User: The target is a fimbrial-type adhesion domain-containing protein from Yersiniaceae.

Target sequence: MFLRTGDNTLSGQLNYGVYVDTTRPQAGTYNLNFYLGKYQGSFTPVSHALNVRLTACTVTTPSQIRFGTVDAGSVAPVISPDSGIDLACNGRAPTVNVSYSAQAVSPTQTSSQLVMSNGQNQAQGTVRGFIGNGADADVGCNDAATSIHFGSPAKSLLANAASNQSHTIPLKWVLCPNATPVLGEGRASATLDIIWQ

Starting antibody Fv, numbered sequentially along each chain: VH: QVQLQESGPGLVKPSETLSLTCTVSGGSISGYKWSWIRQPPGKGLEWIGYISSEGWTRYNPSLRSRVTISVDTSKNQFSLKLSSVTAADTAVYYCARVERNKESGNSYLDIWGQGTMVTVSS VL: DIQMTQSPSSLSASVGDRVTITCQASQDIDDYLNWYQQKPGKAPKLLIYDATSLQTGVPSRFSGSGSGTDFTFTISSLQPEDIATYYCQQNFNGPWTFGLGTKVDIK

A model of the two together, with the target as the first chain:
């Protein structure tokens, strides 16, 4: 039985199973040791790390958020369409805790502002993201404290949420155009990592 | 077959609170947003707001100070309260399911209740 | 708020005619536009989402086109059961808003 970290795939000629007692959840990394050898009573140890999670979630997010067309010279905030992060969870534990972290791919102006640039890397404005409770309110370009902070430790989104059902976490983005117009299509990029236990 | 049914008083006095419940049958309330929409007699549609099964809300700014939408997942129901009503709040009130295209993020009202007429009158 | 201007406010056509309804948004809403049918005395019914996508179970004579600010709803061959008021609706941002409706009658 051969298992890889993060995989539940078994390989080899023997059918081995791992029993997990879901009434006493024990998530973590387990080292499985088997002895494989040519000679009975003689063995070569093979060790694999097994990462056990008691709840499995599938995460679906939009790959792109579009702000539409913005008039040159406008500084009015532009709110993205409503969006969200869909989690489809199942598992033996009755509840799941969900958190997130974010990393900027585009340059940042501050820890919570992505720079939106055209194809010549000329800055056109900044973008703030809002997730979960931060996305529930009317948000604008000055709402730094409730916005997504890129490179920060993970923050809680759902505590003790029901397992074996779907959840949609709100997500909102605000474009804050620069006063000096720079023409052309603008882009900004980040990754969001969704973590559950 | 998911079905939505509005219930509540058909007559409400001015300055009082309009209270409606939408009961969801044939499916779970979990995993969707749930909306209220109203239509004054002979007029168009006005979005009131929505709630998710997790309790996230969004309200039409024109009504935000007077509206509360709630969800009770154990009863498979969501509700509307609109305070301080006037004759202008007389309308047919619909509940609806918000479905979402997960790739585009577009939201749309794919299943509607039959509607309930609420009259605000002294 | 995003205003949705729908034209015409009403129309009459014969069975078999091509019917076209337009909807204009006060700002660019990309393709975040839906079309609903409301028959007299009934709740609205979703026909088209994402400006062009036909909802499951909706006849193929209904179609939508457009993006940005200008959208068109078409009934390729009007049927007697298509007597209704048709609404466009945006869900791009702000409060979700509807057009004022287009009432479609048979001559």
């Amino acid at each position: 039985m051969f298992l890889r970290t993060g995989d539940n795939t078994l390989s080899g000629q023997l059918n081995y199973g791992v029993y997990v007692d879901t009434t006493r959840p024990q998530a973590g990394t387990y080292n499985l040791n088997f002895y494989l050898g040519k000679y009975q009573g003689s063995f070569t140890p093979v060790s694999h790390a097994l990462n056990v999670r008691l709840t499995a979630c599938t995460v679906t997010t939009p790959s792109q958020i579009r702000f539409g067309t913005v008039d040159a010279g406008s500084v009015a905030p532009v709110i993205s369409p409503d969006s969200g992060i869909d989690l489809a969870c199942n598992g033996r534990a009755p509840t799941v805790n969900v958190s997130y972290s974010a990393q900027a791919v585009s340059p940042t102006q501050t820890s919570s502002q992505l720079v939106m640039s055209n194809g010549q890397n000329q800055a056109q404005g900044t973008v703030r993201g809002f997730i979960g409770n931060g996305a529930d309110a009317d948000v604008g370009c000055n709402d730094a404290a409730t916005s997504i902070h890129f490179g920060s430790p993970a923050k809680s989104l759902l505590a003790n949420a029901a397992s074996n059902q779907s959840h949609t976490i709100p997500l909102k983005w605000v474009l804050c155009p620069n006063a000096t117009p720079v023409l052309g299509e603008g882009r900004a990029s980040a990754t969001l990592d969704i973590i559950w236990q | 077959q998911v079905q939505l049914q509005e219930s509540g008083p058909g007559l409400v006095k001015p300055s009082e609170t309009l209270s409606l419940t939408c009961t969801v049958s044939g499916g779970s309330i979990s995993g969707y947003k749930w909306s209220w929409i109203r239509q004054p007699p002979g007029k168009g549609l006005e979005w009131i707001g929505y709630i998710s099964s997790e309790g996230w809300t969004r309200y039409n700014p024109s009504l935000r100070s007077r509206v509360t939408i709630s969800v009770d997942t154990s009863k498979n129901q969501f509700s509307l309260k609109l305070s301080s009503v006037t004759a202008a709040d007389t309308a047919v009130y619909y509940c609806a399911r918000v479905e979402r295209n997960k790739e585009s993020g577009n939201s749309y009202l794919d299943i509607w209740g039959q509607g309930t007429m609420v009259t605000v009158s002294s | 708020d995003i205003q949705m201007t729908q034209s015409p406010s009403s129309l009459s056509a014969s069975v078999g005619d091509r019917v076209t309804i337009t909807c204009q948004a006060s700002q660019d809403i990309d393709d975040y536009l839906n079309w609903y049918q409301q028959k007299p005395g009934k709740a609205p019914k979703l026909l088209i989402y994402d400006a062009t996508s036909l909802q499951t179970g909706v006849p193929s004579r209904f179609s939508g086109s457009g993006s940005g600010t200008d959208f068109t709803f078409t009934i390729s061959s009007l049927q007697p059961e298509d007597i209704a008021t048709y609404y466009c609706q945006q869900n791009f941002n702000g409060p979700w808003t509807f057009g004022l409706g287009t009432k479609v009658d048979i001559k």

Advisor: All structures and binding effects here are computed from modelled interfaces, and none is measured.

User: What does VL Y32S do?

Advisor: It is predicted to impair binding. The change trades an aromatic ring in CDR-L1 for a small polar side chain. Neither version settles into a reliable pose, so no contact explains the result. The starting design remains the reference.

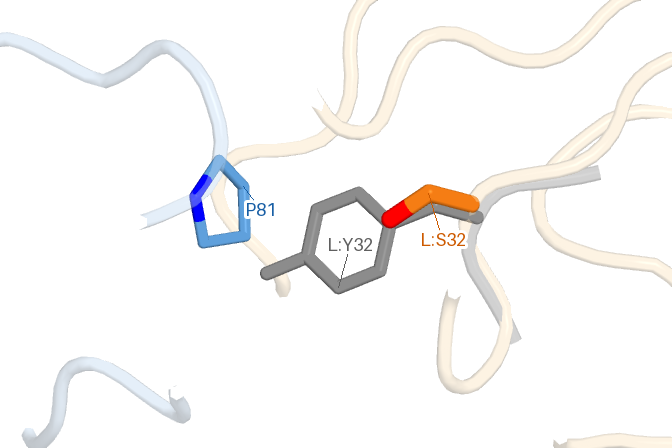
VL Y32S is shown near target P81, with the old side chain gray, the new one orange and target residues blue. The close-ups each come from a single predicted structure, whose polar contacts are dashed; a bond that most other predictions lack is treated as absent in the text.

User: How about VL N93F?

Advisor: The predicted effect is negative. A hydrophobic ring replaces a hydrogen-bonding amide in CDR-L3, but the pose stays uncertain and the cause is unclear. The reference keeps N93.

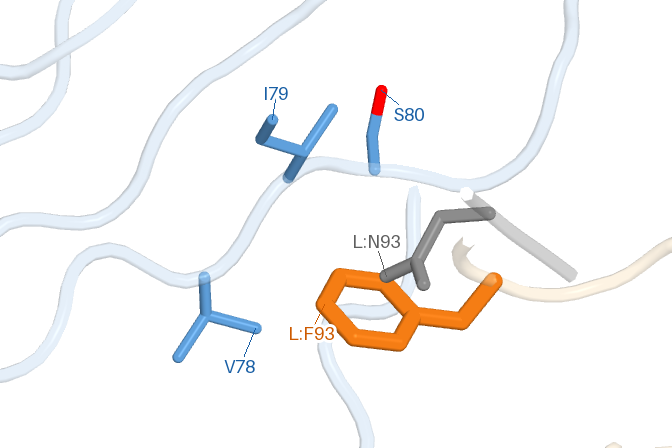
VL N93F is shown with target V78, I79 and S80.

User: What happens with VH Y32S and E54Q together?

Advisor: The pair is predicted to be deleterious. It removes a ring from CDR-H1 and a negative charge from CDR-H2. With no dependable pose, I cannot separate their effects, and neither is kept.

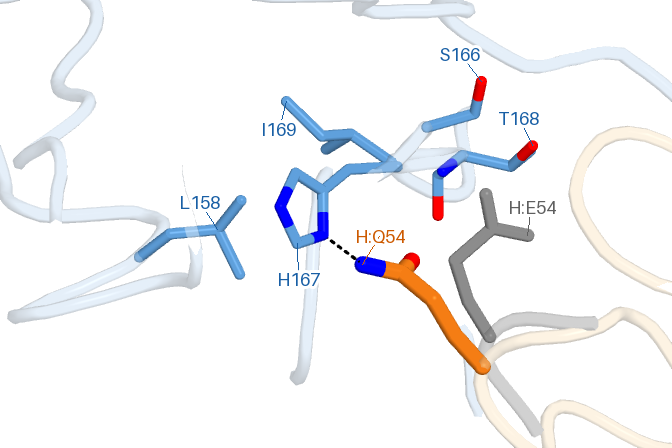
VH E54Q is shown near target L158 and H167, with the old binder laid onto the new pose.

User: And VH R100Y?

Advisor: This is predicted to be harmful. CDR-H3 gives up a flexible, positive side chain for a neutral aromatic one. The placement on the target is still too uncertain to show why that matters, and R100 stays.

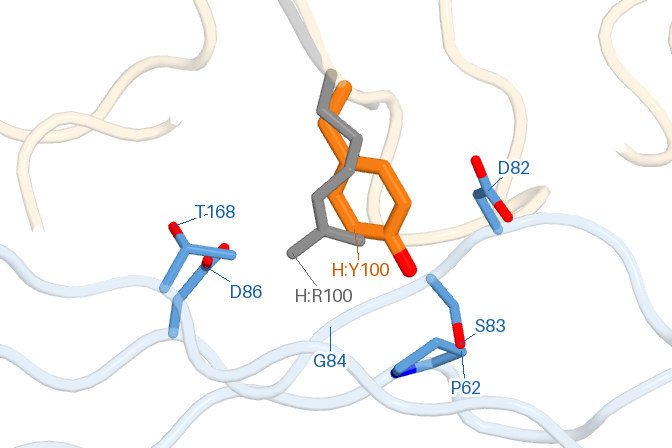
VH R100Y is shown with target D82, D86 and T168.

User: What about VH W56F with R100N?

Advisor: Together they are predicted to impair binding. The CDR-H2 ring shrinks and CDR-H3 loses a positive charge, again without a trustworthy pose. Either change could be responsible, and the reference is unchanged.

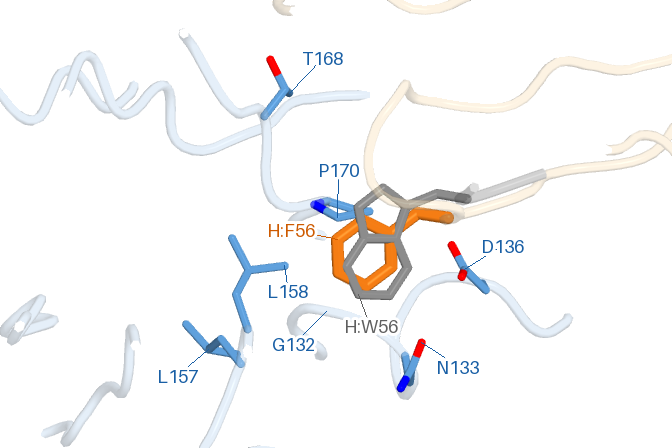
VH W56F is shown with target N133, L158 and P170.

User: What does VH E54D do?

Advisor: It is predicted to be strongly beneficial. A well-defined pose appears, in which D54 of CDR-H2 rests against target L158 and H167 and hydrogen-bonds to H167. Aspartate keeps glutamate's charge but is one methylene shorter, so I infer that its reach suits this spot better. This design becomes the reference.

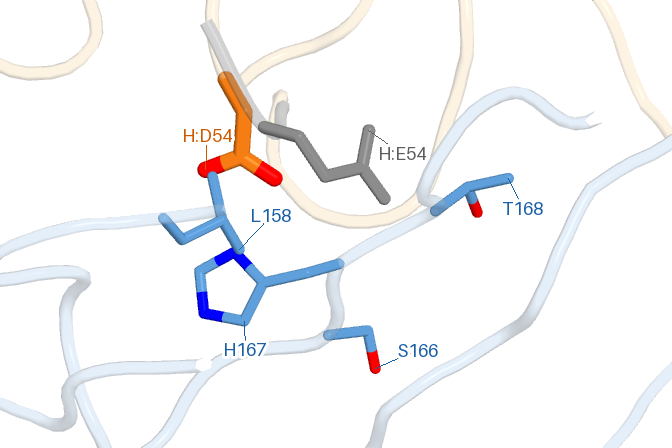
VH E54D is shown with target L158, S166, H167 and T168.

User: How do VH G31D, VH W56F and VL W96L fare as a set?

Advisor: Their predicted effect is negative. In CDR-L3, W96 hydrogen-bonds to target D82, whereas leucine has no side-chain donor and makes no lasting contact. VH F56 retains the tryptophan's packing against target G132, N133, L158 and P170 and adds I169. VH D31 only grazes target S166, as glycine does, while neighbouring VH S30 loses target Q165. The lost contacts may explain the decline, but no change is isolated. All are dropped.

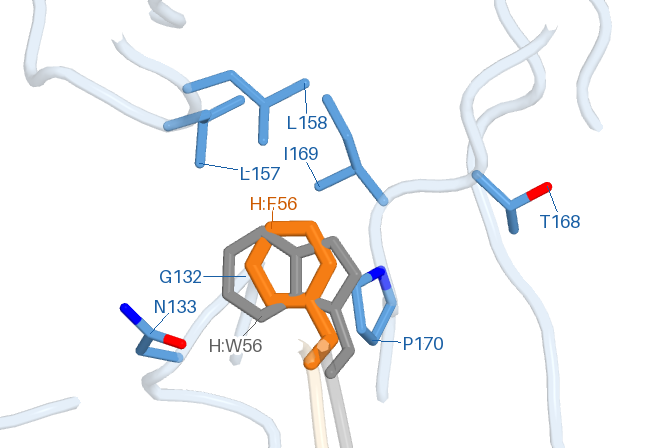
VH W56F is shown with target G132, L158, I169 and P170.

User: What about VH S30Y and K33R?

Advisor: They are predicted to improve binding greatly. In CDR-H1, S30 packs only against target Q165, while the larger Y30 also covers A162 and H167. K33 has no stable contact, but R33 hydrogen-bonds to the backbone of target S83.

Target D82 also switches partners, losing its hydrogen bonds to VL F92 and W96 while gaining one from VH Y50 and packing from VH R58. VH W56 picks up target T168. Broader coverage and arginine's longer reach plausibly both contribute, and the pair enters the reference.

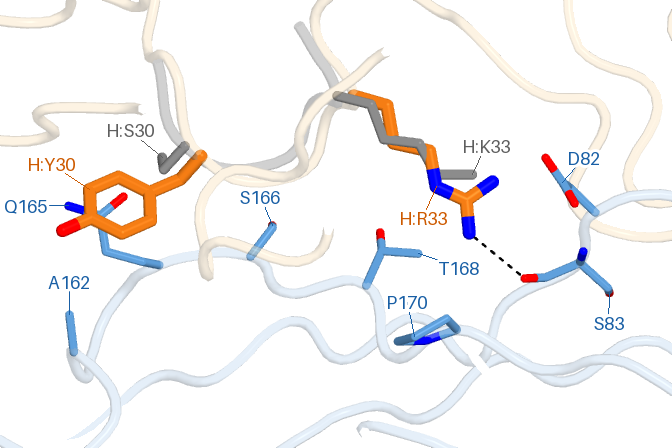
VH S30Y and K33R are shown with target S83, A162 and Q165.

User: What is the effect of VH S28E with G31A?

Advisor: This design is predicted to be strongly deleterious. In the reference, VH G31 forms a backbone-to-backbone hydrogen bond with target S166, which A31 merely brushes. E28 loses the serine's faint contact with target Q165. VH Y30 also leaves target A162 and H167, and VH E103 loses its hydrogen bond to target S63, although VH R64 gains packing against target D138. Even a methyl group may disturb the close approach of CDR-H1, but E28 could share the blame. Neither is kept.

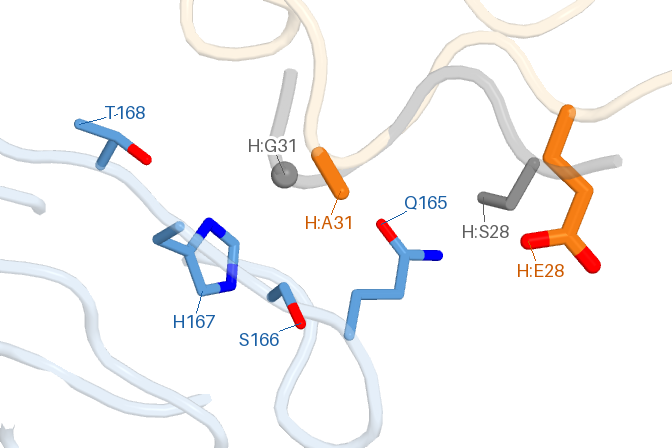
VH G31A and S28E are shown with target Q165, S166 and H167.

User: And VH D54I with E103L?

Advisor: The predicted effect is large and negative. In the reference, D54 hydrogen-bonds to target H167, and E103 in CDR-H3 to target S63. Hydrocarbon side chains can make neither bond, and the design no longer has a reliable pose. At least one of these polar anchors seems important, so the reference keeps both.

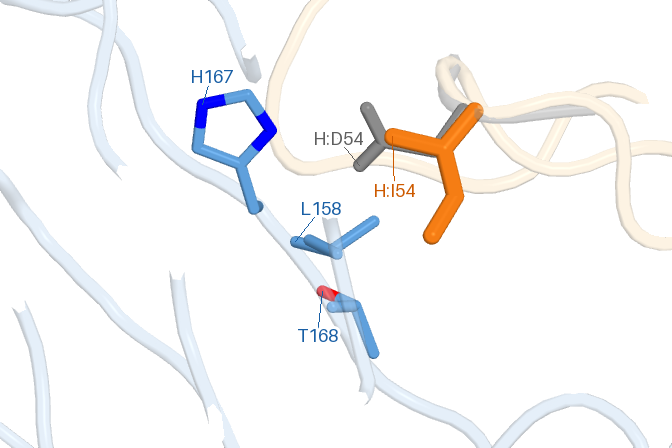
VH D54I is shown near target L158 and H167, with the variant laid onto the earlier design's pose.

User: How does VH Y30K with VL F92Y turn out?

Advisor: It is predicted to be harmful. K30 keeps target Q165 but loses the ring's contacts with A162 and H167. Hydrogen bonds from VH G31, R33 and Y50 to the target disappear too.

In CDR-L3, Y92 keeps phenylalanine's packing against target P81, adds S80 and forms a backbone hydrogen bond with D82. VL N93 and VH R100 also gain contacts. These gains apparently fail to offset the VH losses, and the reference stands.

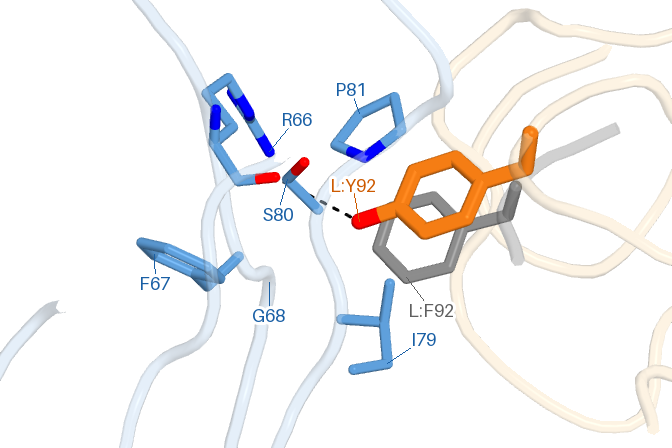
VL F92Y is shown with target I79, S80 and P81.

User: What about VH D54N, VH K102R and VL F92Y?

Advisor: The combination is predicted to impair binding severely, and the contacts do not readily explain it. N54 preserves the aspartate's packing and its hydrogen bond to target H167. In CDR-H3, R102 gains a salt bridge with target D86 but loses the lysine's packing against T60. VL Y92 keeps target P81 and adds hydrogen bonds to the backbone of R66, F67 and D82, while VH R58 stops packing against D82. Losing the charge at VH 54 might matter, but that is only an inference. None is carried forward.

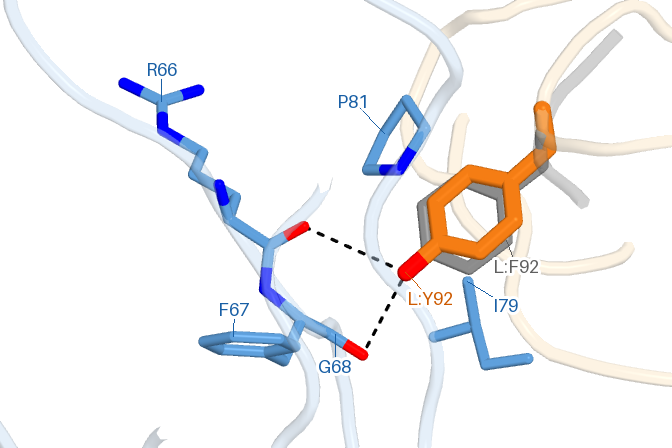
VL F92Y is shown with target R66, F67 and P81.

User: What do VH S52T, W56F and Y108W do together?

Advisor: They are predicted to be helpful. In CDR-H2, T52 packs against target T168, where serine has no steady contact, probably thanks to its extra methyl group. F56 still lies against target G132, L158, I169 and P170. It gives up D136 and T168, and packs against N133 instead of hydrogen-bonding to it. Position 108 in CDR-H3 has no stable target contact with either ring.

Elsewhere, VH R100 gains a hydrogen bond to target T168, while VH T57 loses its bond to target D136 and VL D31 its salt bridge with target R66. Closer engagement of T168 may outweigh these losses. W56F also appears in two designs predicted to be harmful, so it cannot be credited alone. All three changes join the reference.

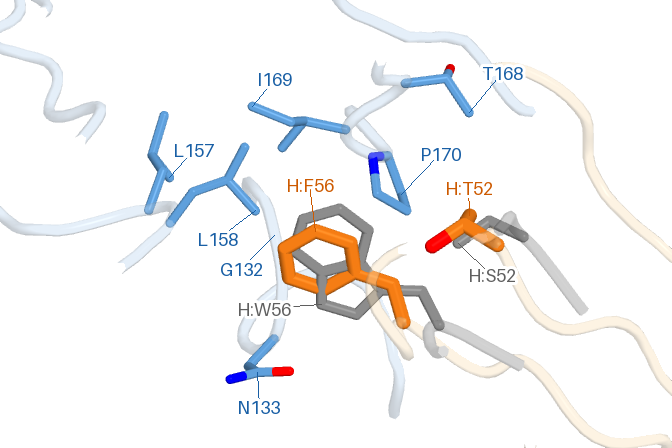
VH W56F and S52T are shown with target L158, T168 and P170.

User: And VH S53T, VH D54Y and VL D28K?

Advisor: This set is predicted to be deleterious. Y54 keeps target L158 and reaches A161 and the backbone of A159, but abandons H167. T53 loses the serine's light touch on target S166. In CDR-L1, K28 only skims target T69, to which the aspartate hydrogen-bonds. Losing the bonds to H167 and T69 is a plausible cause, and the reference stays.

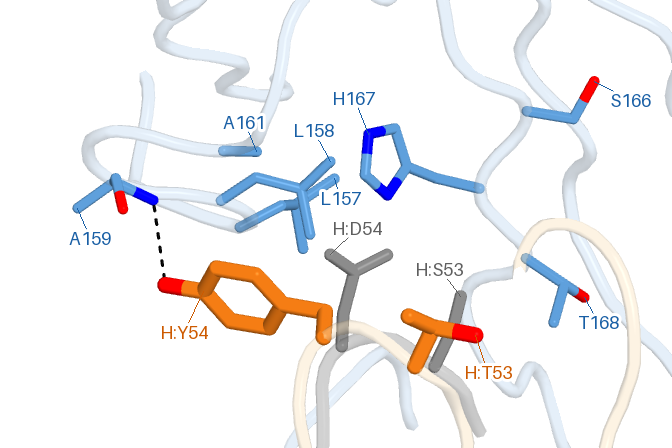
VH D54Y and S53T are shown with target L158, A159, A161 and H167.

User: Which design is best overall, and what does this target want?

Advisor: The best carries VH S30Y, K33R, S52T, E54D, W56F and Y108W, with VL unchanged. It has a confidently modelled interface and is predicted to bind far better than the start.

Final sequence: VH: QVQLQESGPGLVKPSETLSLTCTVSGGSIYGYRWSWIRQPPGKGLEWIGYITSDGFTRYNPSLRSRVTISVDTSKNQFSLKLSSVTAADTAVYYCARVERNKESGNSWLDIWGQGTMVTVSS VL: DIQMTQSPSSLSASVGDRVTITCQASQDIDDYLNWYQQKPGKAPKLLIYDATSLQTGVPSRFSGSGSGTDFTFTISSLQPEDIATYYCQQNFNGPWTFGLGTKVDIK

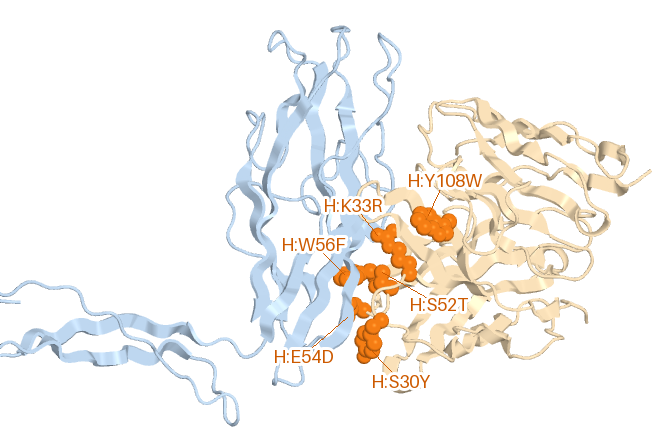
The final complex is shown with the target pale blue, the binder pale orange and the side chains that differ from the start as orange spheres.

The predictions favor a close fit of CDR-H1 and CDR-H2 along the target stretch from L158 to P170. The clearest preference is a short acidic side chain at VH 54, bonded to target H167. Around it, with support only from combined changes, they favor tyrosine at VH 30, glycine at VH 31 for backbone pairing with target S166, threonine at VH 52 against target T168, and an aromatic ring at VH 56 over target L158 and P170.

Polar contacts extend the site. VH R33 bonds to the backbone of target S83 and VH E103 to target S63, while VH R58, R64 and R100 form salt bridges with target D82, D138 and D86, respectively. VL Y32 and F92 set their rings against target P81, and VL D28 and N93 hydrogen-bond to target T69 and the I79 backbone.

The predictions argue against lengthening or neutralizing VH D54, adding a side chain at VH 31, removing the ring at VH 30 or VL 32, and replacing polar anchors with hydrophobic residues, though several of these warnings rest on combined changes or uncertain poses. They favor preserving the VH anchors over adding hydrogen bonds elsewhere.